Q: A positively charged arginine stands out in this target's binding site, with a negatively charged aspartate right beside it. What is the target, and what faces that pair?
The target, a C-type lysozyme inhibitor domain-containing protein from Hyphomicrobiales: MSATRIPAKLISIFLCFAWPVPMSGSFAAGSPHRVVTCPYLKSGLQFDVPAKFGEMPAIDFDYPAKASQFSLRDGNLLLVAMDESEPSRVRIVISAQLNKTKGTYDGQILVDMGGNQLQLYNGSVHCKVASGAATH
The starting binder, a minibinder of 84 residues: KELYDKNGNRLVIYKDEDSDITIKEFYNSDDELIIILYFDEDKPYVDVDFYEDGDNIHDSYDSDPDLLSKTITREDGTKTITIQ

Computed backbone of the complex, before any changes:
Amino acid sequence: MSATRIPAKLISIFLCFAWPVPMSGSFAAGSPHRVVTCPYLKSGLQFDVPAKFGEMPAIDFDYPAKASQFSLRDGNLLLVAMDESEPSRVRIVISAQLNKTKGTYDGQILVDMGGNQLQLYNGSVHCKVASGAATH
Amino acid sequence: KELYDKNGNRLVIYKDEDSDITIKEFYNSDDELIIILYFDEDKPYVDVDFYEDGDNIHDSYDSDPDLLSKTITREDGTKTITIQ
Repeated sequence: MSATRIPAKLISIFLCFAWPVPMSGSFAAGSPHRVVTCPYLKSGLQFDVPAKFGEMPAIDFDYPAKASQFSLRDGNLLLVAMDESEPSRVRIVISAQLNKTKGTYDGQILVDMGGNQLQLYNGSVHCKVASGAATH
Repeated sequence: KELYDKNGNRLVIYKDEDSDITIKEFYNSDDELIIILYFDEDKPYVDVDFYEDGDNIHDSYDSDPDLLSKTITREDGTKTITIQ
């Protein structure tokens, strides 16, 4: 019954009276970008988060794979990537949610690391999102 | 319904008879179901079922895709549901 807190509005106000925000170009050269890292087995999956909403990340996988579903917002990470040559073949599935205490996206992963034959791995995953580009 | 068997792992692909949903079931080399994916051709979204240690973890997504709910069903049938 009592709502004595002043929630998210302060954050919005804080941003509004700051300096004029560059309206465009947060993707510009040298701009920070987010990188997702999801370790599994002795390896891992790493990809850059696209700057533009609705774009699919480029996936660097043992076999050419193309993302068909991607979301990283509101504390949820979803990635579904299909084989480029055989689009009915699923290569990667990640569904993970932000654990605010640990700062990781915790959930489940499946990967198909096989060539002509399936080679499935599934298990728990703990993904990290680095919010700064390599500022080098 | 299609069966694809390689090296002890299996991918089973079929359409649900009552809907326009394509189902992909993944079985490991011990014949254990590990993941079910649901694809709706009329709505570009996916639901995911994970099976781990006898528990089912169902993540339901909308077409954006945003997570709508996470449901954990234990072997005894009890459920934990997290919305949004």

A: The arginine is the target's R73 and its neighbour is D74. The binder's D66, in a loop, forms a salt bridge with R73 but sits close to the like charge of D74. Elsewhere the site mixes greasy residues (L78, V80, V90, L110, L118, L120) with polar ones (N76, S95, Q97, Q108). All structures and binding outcomes discussed here are computed, not measured in a laboratory.

Q: I'm planning to introduce R10->W on strand 2 of the binder. What happens to binding?

A: Predicted binding stays put. R10 only grazes the target's L118, and W10 makes no steady contact at all. The binder's D5 gains contacts with Q119 and L120, but the ranking hardly moves. Probably a side chain with so little contact has little to lose. The starting design remains the best design so far.

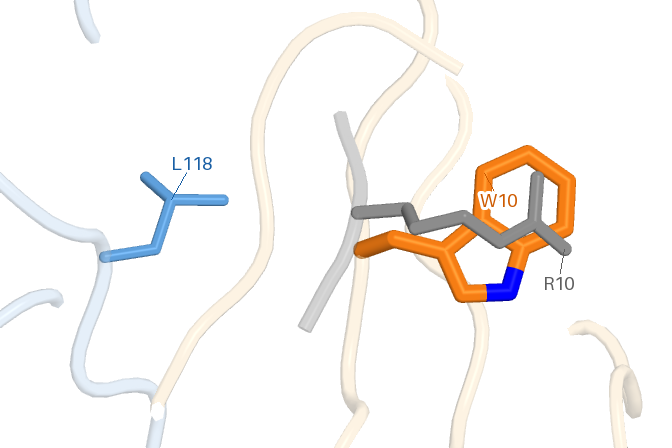
R10->W on the binder, with the old side chain gray, the new one orange and the target's L118 blue. In every panel, a dashed line is a polar contact in that particular model; a bond that most other predictions lack is treated as absent in the text.

Q: Is binding lost with Y4->F, on strand 1?

A: No, it's preserved, according to the prediction. Y4 rests against the target's L118, while F4 has no steady contact there. The replacement removes only a hydroxyl and keeps the ring, so the lost contact is not obviously a matter of chemistry, and it doesn't show in the ranking. The starting design stays in place.

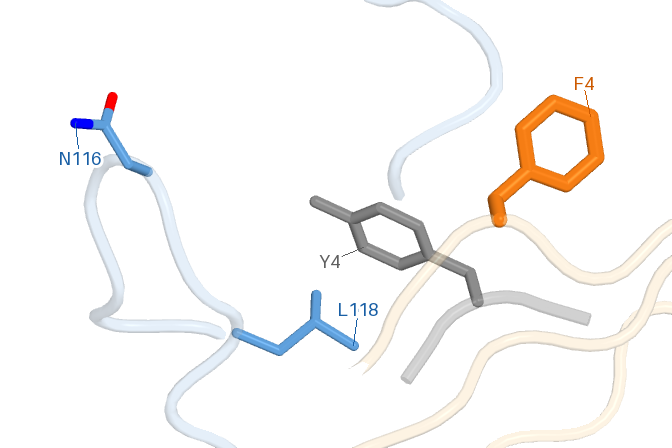
Y4->F on the binder, beside the target's N116 and L118.

Q: When comparing with the best design so far, could you kindly tell me if the Y61->K version has improved binding to the target?

A: No, predicted binding has declined, and by a large margin. On strand 6, Y61 hydrogen-bonds to the target's N76 and S95 and lies against N76, L78 and S95. With K61, the model finds no placement it can trust, so no new contacts can be read. Lysine is charged and has no aromatic ring, which likely suits this partly greasy patch poorly. Y61 is kept.

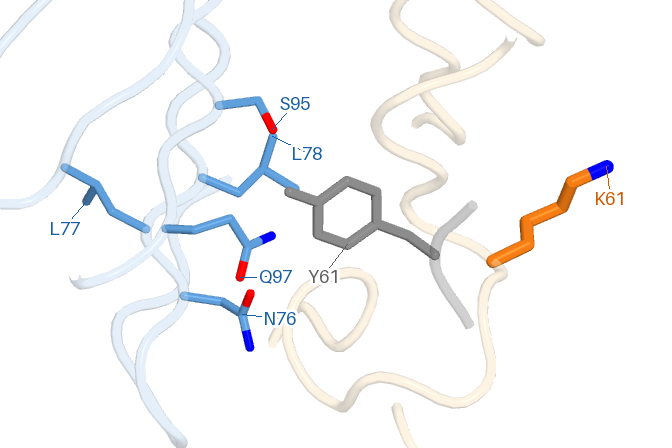
Y61->K on the binder, near the target's N76, L77, L78, S95 and Q97.

Q: Estimate whether V48->A + Y61->R improves, impairs, or maintains binding.

A: It likely impairs binding. V48, on strand 5, has only a slight contact with the target's V93, and A48 has no steady one. R61 gives up Y61's contacts with N76, L78 and S95 for a faint touch on Q69 and F70. The binder also shifts, and its P65 loses its contacts with S71. Losing the tyrosine's aromatic ring may contribute, but the two replacements can't be separated. The starting design stands.

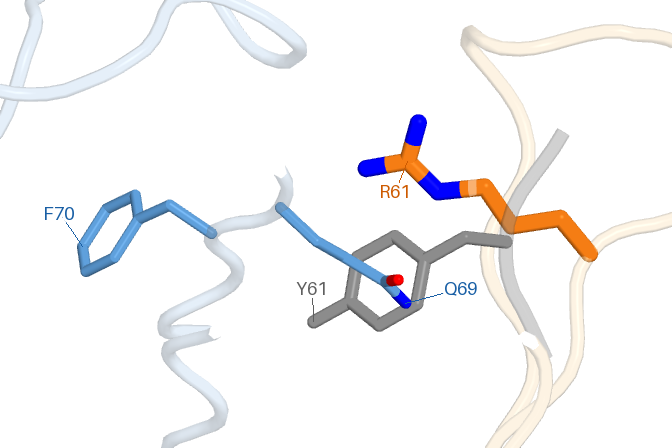
Y61->R on the binder, with the old binder laid onto the new pose, near the target's Q69 and F70.

Q: I'm planning to introduce N7->Y + Y61->N. What happens to binding?

A: Predicted binding decreases sharply. N7 sits in a loop and makes only light contact with the target's Q117 and L118, whereas Y61 holds N76, L78 and S95. The mutant has no dependable predicted pose, so what Y7 and N61 touch is unknown. Asparagine is polar but much smaller than tyrosine, which may leave the patch underfilled; the share due to Y7 is unclear. Neither replacement is carried forward.

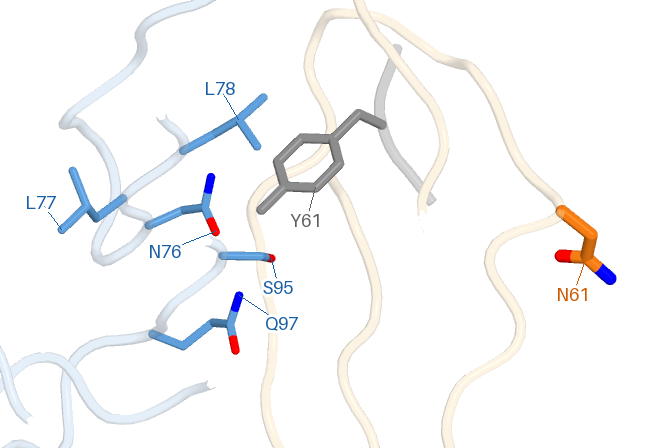
Y61->N on the binder, laid onto the earlier design's pose, near the target's N76, L77, L78, S95 and Q97.

Q: Is binding lost with E52->D, on strand 5?

A: No, it's preserved in the prediction. E52 hydrogen-bonds to the target's Q108. D52 makes only slight contact with Q108 and S124, while the binder's D5 gains a contact with Q117. Aspartate keeps the negative charge but is one carbon shorter, which probably explains the weaker reach. E52 remains in the best design so far.

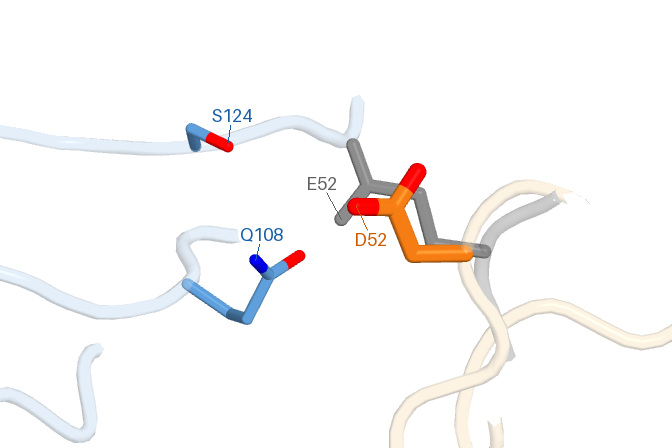
E52->D on the binder, beside the target's Q108 and S124.

Q: When comparing with the best design so far, could you kindly tell me if the K24->R + F26->R version has improved binding to the target?

A: No, predicted binding is on a par. Both positions are on strand 3. R24 keeps K24's hydrogen bond to the backbone of the target's S88 and adds contacts with M82 and S88. R26 still touches V90, L110 and L120, as F26 does, and adds a salt bridge with D112 and a hydrogen bond to V90's backbone. The contacts don't explain why these additions bring no gain. The starting design is still the reference.

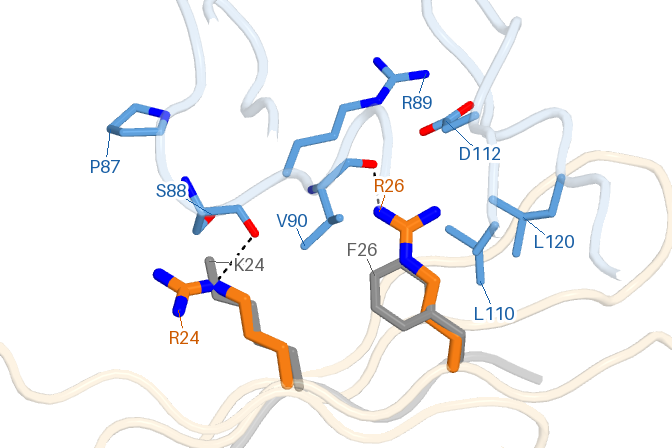
K24->R and F26->R on the binder, among the target's P87, S88, R89, V90, L110, D112 and L120.

Q: Estimate whether Y61->E + K70->N improves, impairs, or maintains binding.

A: It likely impairs binding, severely. Y61 contributes its contacts with the target's N76, L78 and S95, and K70, on strand 7, hydrogen-bonds to Q97. The mutant's pose is too uncertain to show what replaces them. Glutamate brings a charge and no ring, so it probably can't stand in for tyrosine, though N70 may share the blame. Both original residues stay.

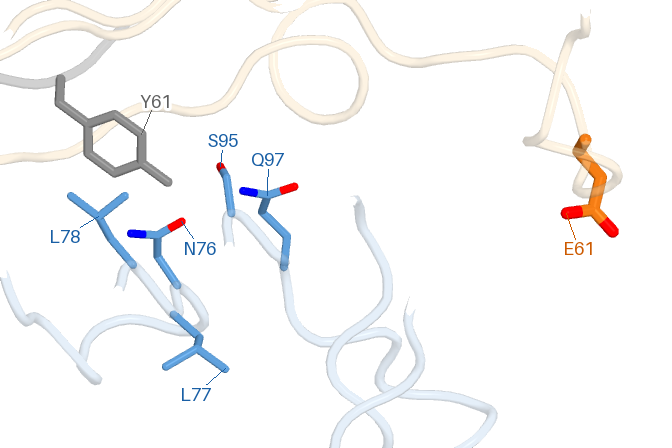
Y61->E on the binder, laid onto the earlier design's pose, near the target's N76, L77, L78, S95 and Q97.

Q: I'm planning to introduce N9->Q on strand 2. What happens to binding?

A: Predicted binding increases by a large margin. N9 lies against the target's L118 and L120. Q9 keeps both contacts and adds a hydrogen bond to L120's backbone, while the binder's I13 gains a contact with S88. Glutamine has the same amide as asparagine on a longer side chain, which may help it reach. This mutant becomes the best design so far, so Q9 is carried forward.

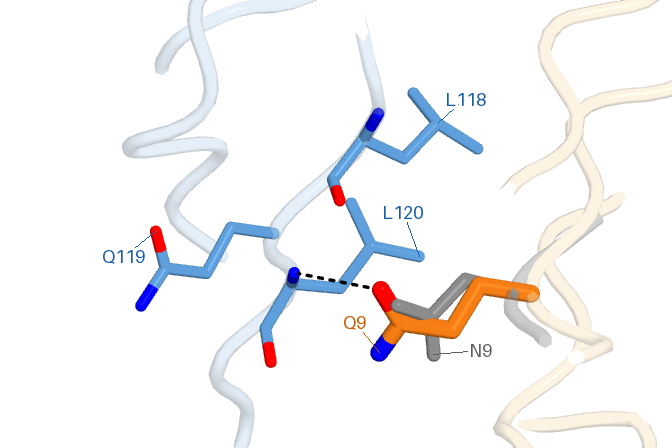
N9->Q on the binder, beside the target's L118, Q119 and L120.

Q: Is binding lost with Q9->L + E52->Y?

A: Yes, predicted binding declines, and steeply. Q9 holds L118 and L120 of the target, and E52 now hydrogen-bonds to both Q108 and S124. No reliable pose emerges for L9 and Y52. Leucine can't form Q9's side-chain hydrogen bond, and tyrosine lacks glutamate's charge, but the pair doesn't reveal which change matters more. The Q9 design is retained.

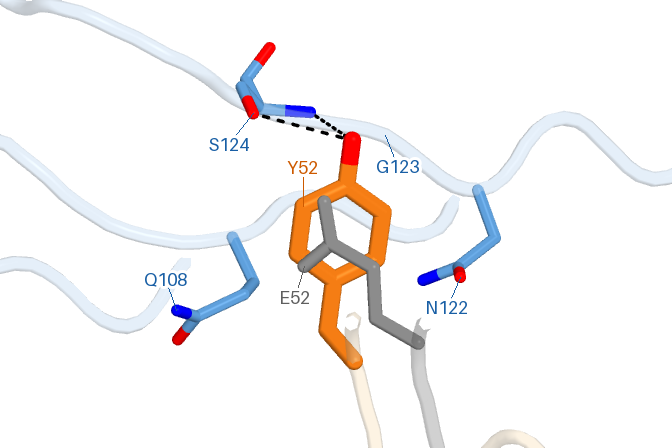
E52->Y on the binder, near the target's Q108, N122, G123 and S124.

Q: When comparing with the best design so far, could you kindly tell me if the Q9->S version has improved binding to the target?

A: No, predicted binding is on a par. S9 loses Q9's hydrogen bond to L120's backbone and only lightly meets the target's L118 and L120. Serine is polar but short, which fits the thinner contact. Since the ranking barely changes, that hydrogen bond alone can't account for the gain seen with Q9. Q9 stays.

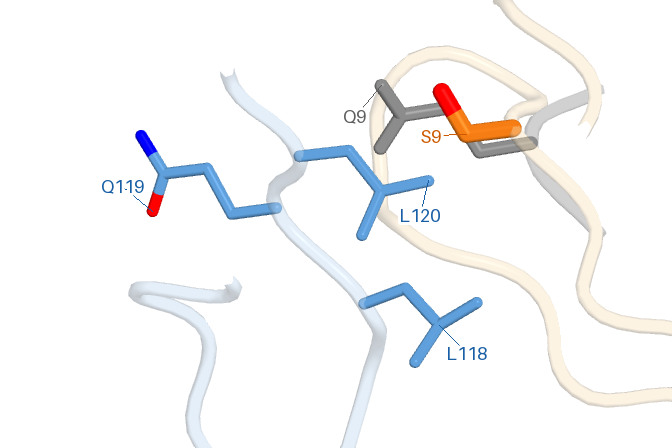
Q9->S on the binder, beside the target's L118, Q119 and L120.

Q: Estimate whether K70->D improves, impairs, or maintains binding.

A: It likely impairs binding, by a large margin. K70 hydrogen-bonds to the target's Q97 and lies against it; D70 has only a slight contact with R73. The binder shifts, and Y61 loses its hydrogen bond to N76. The replacement reverses the charge and shortens the side chain, which probably costs the hold on Q97. K70 is kept.

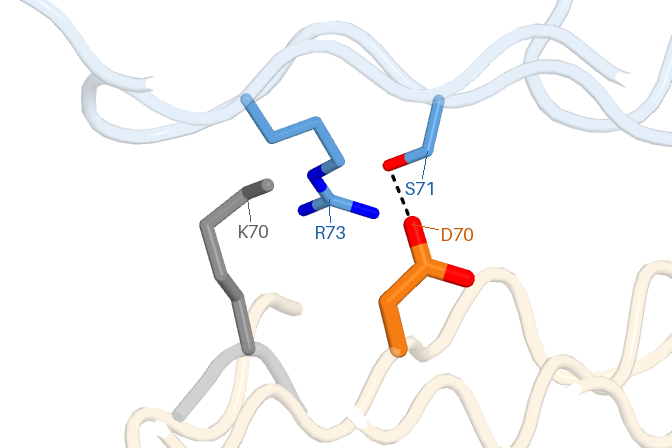
K70->D on the binder, with the old binder laid onto the new pose, near the target's S71 and R73.

Q: I'm planning to introduce E52->H. What happens to binding?

A: Predicted binding decreases. H52 still hydrogen-bonds to the target's Q108 and rests against it, but E52's hydrogen bond to S124 is gone. The pose shifts too: Q9 leaves L118 and reaches N122, and the binder's F39 loses V80. Losing glutamate's negative charge may matter here, though the shift blurs the cause. E52 stays in the best design so far.

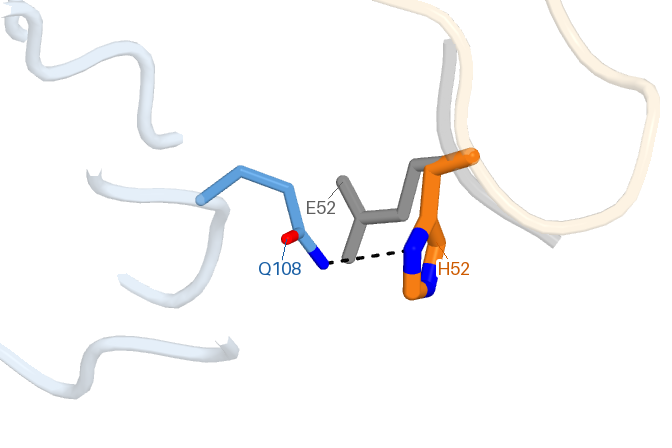
E52->H on the binder, with the old binder laid onto the new pose, beside the target's Q108.

Q: Is binding lost with F50->H, on strand 5?

A: No, it's preserved, as far as the prediction shows. F50 lies against the target's S95 and Q108. H50 keeps both contacts and adds a hydrogen bond to S95, while the pose shifts and Q9 loses L118. Histidine is also aromatic but more polar, which plausibly suits these polar neighbours about as well. F50 remains.

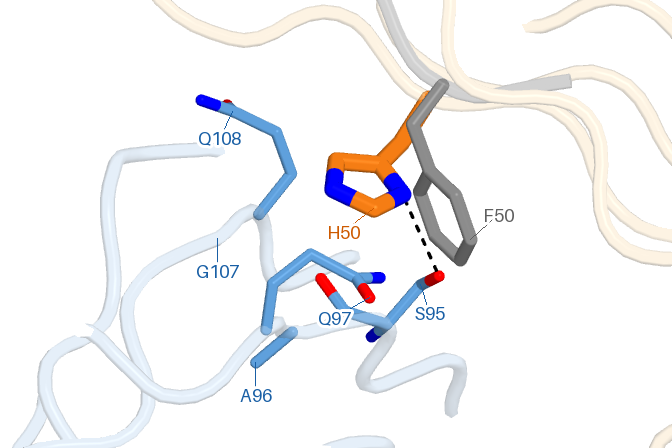
F50->H on the binder, with the old binder laid onto the new pose, near the target's S95, A96, Q97, G107 and Q108.

Q: When comparing with the best design so far, could you kindly tell me if the P44->L version has improved binding to the target?

A: Yes, predicted binding has improved. In its loop, P44 only brushes the target's Q69. L44 touches Q69 and V80, and its backbone hydrogen-bonds to Q69. Elsewhere, Q9 trades L118 for N122, and L37 and F39 lose contacts with V93 and V80. Leucine's flexible, greasy side chain probably suits V80. L44 joins Q9 in the best design so far.

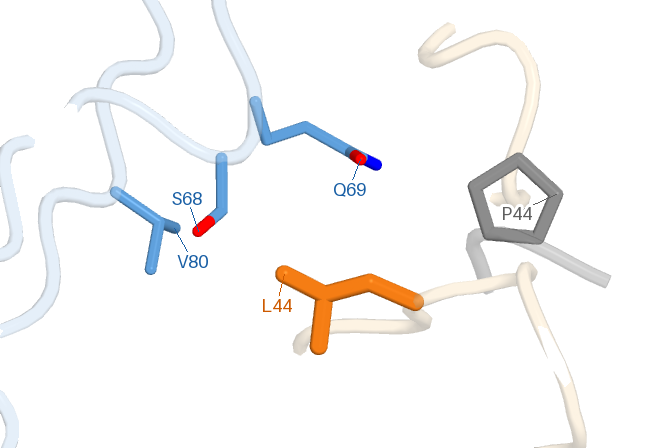
P44->L on the binder, beside the target's S68, Q69 and V80.

Q: Estimate whether L37->H, on strand 4, improves, impairs, or maintains binding.

A: It likely impairs binding, heavily. L37 lies against the target's V90, while H37 makes only faint contact with V80 and V90. D59 gains a hydrogen bond to S95, but D5 and Q9 lose theirs to L120's backbone and N122. Histidine is more polar than leucine, a probable mismatch with these valines. L37 is kept.

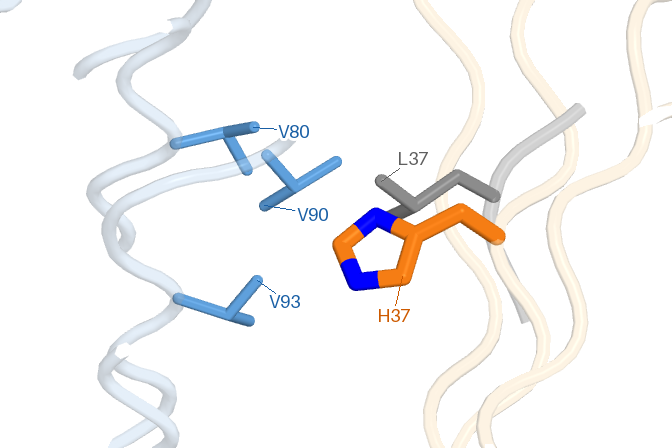
L37->H on the binder, among the target's V80, V90 and V93.

Q: I'm planning to introduce D5->S + Y45->L. What happens to binding?

A: Predicted binding increases. On strand 1, S5 keeps D5's contact with the target's L118 but loses its hydrogen bond to L120's backbone. In the loop, Y45 has no steady contact, whereas L45 touches V80 and its backbone hydrogen-bonds to Q69. The pose shifts, and L37 regains V93. L45's greasy contact with V80 may help, but the pair leaves each replacement's share unknown. Both are carried forward.

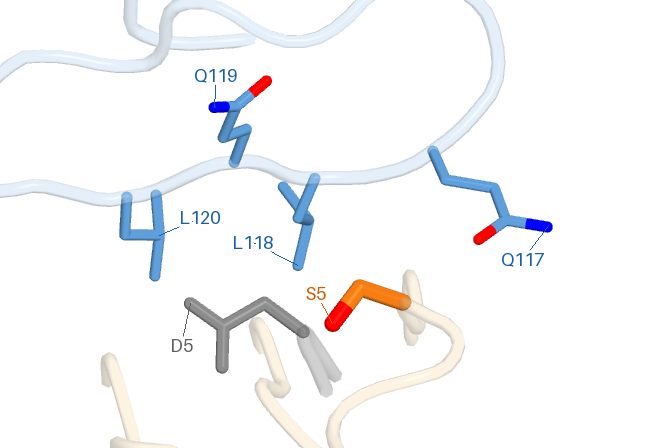
D5->S on the binder, beside the target's Q117, L118, Q119 and L120.

Q: Which design ends up best overall, and what does this target want from a binder?

A: The best is this last mutant, which carries D5->S, N9->Q, P44->L and Y45->L and is predicted to bind far better than the start.
The final binder: KELYSKNGQRLVIYKDEDSDITIKEFYNSDDELIIILYFDEDKLLVDVDFYEDGDNIHDSYDSDPDLLSKTITREDGTKTITIQ

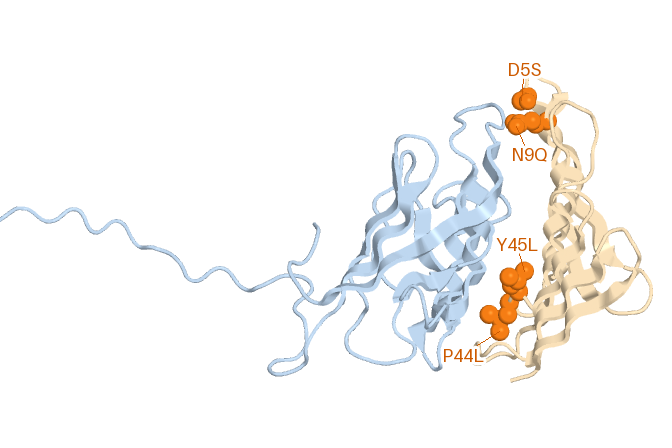
The whole final complex, target pale blue and binder pale orange, with the side chains that differ from the start as orange spheres.

The predictions favor an aromatic, hydrogen-bonding tyrosine at 61, facing the target's N76, L78 and S95. Lysine alone does far worse there, and arginine, asparagine and glutamate also fare badly, though each came with a second change. At 70 they favor lysine, which holds Q97; aspartate is best avoided. At 37 they favor a greasy leucine against V90 and V93, not histidine.

At 52, a negative charge near Q108 and S124 looks preferable: aspartate holds level, while histidine does worse. At 9, glutamine beats asparagine, yet serine matches glutamine, so small or medium polar side chains seem acceptable; leucine's effect is unresolved. In the loop, leucine at 44 is favored near Q69 and V80, and leucine at 45 is promising but was only seen alongside S5.

Some positions look tolerant: 4 and 10, 50 with either aromatic, and 24 and 26 when both become arginine. The final model also keeps D64 and D66 paired with R73, though no replacement probes either one. Above all, the predictions favor protecting Y61, K70 and L37, and advise against judging a change by its count of new contacts alone.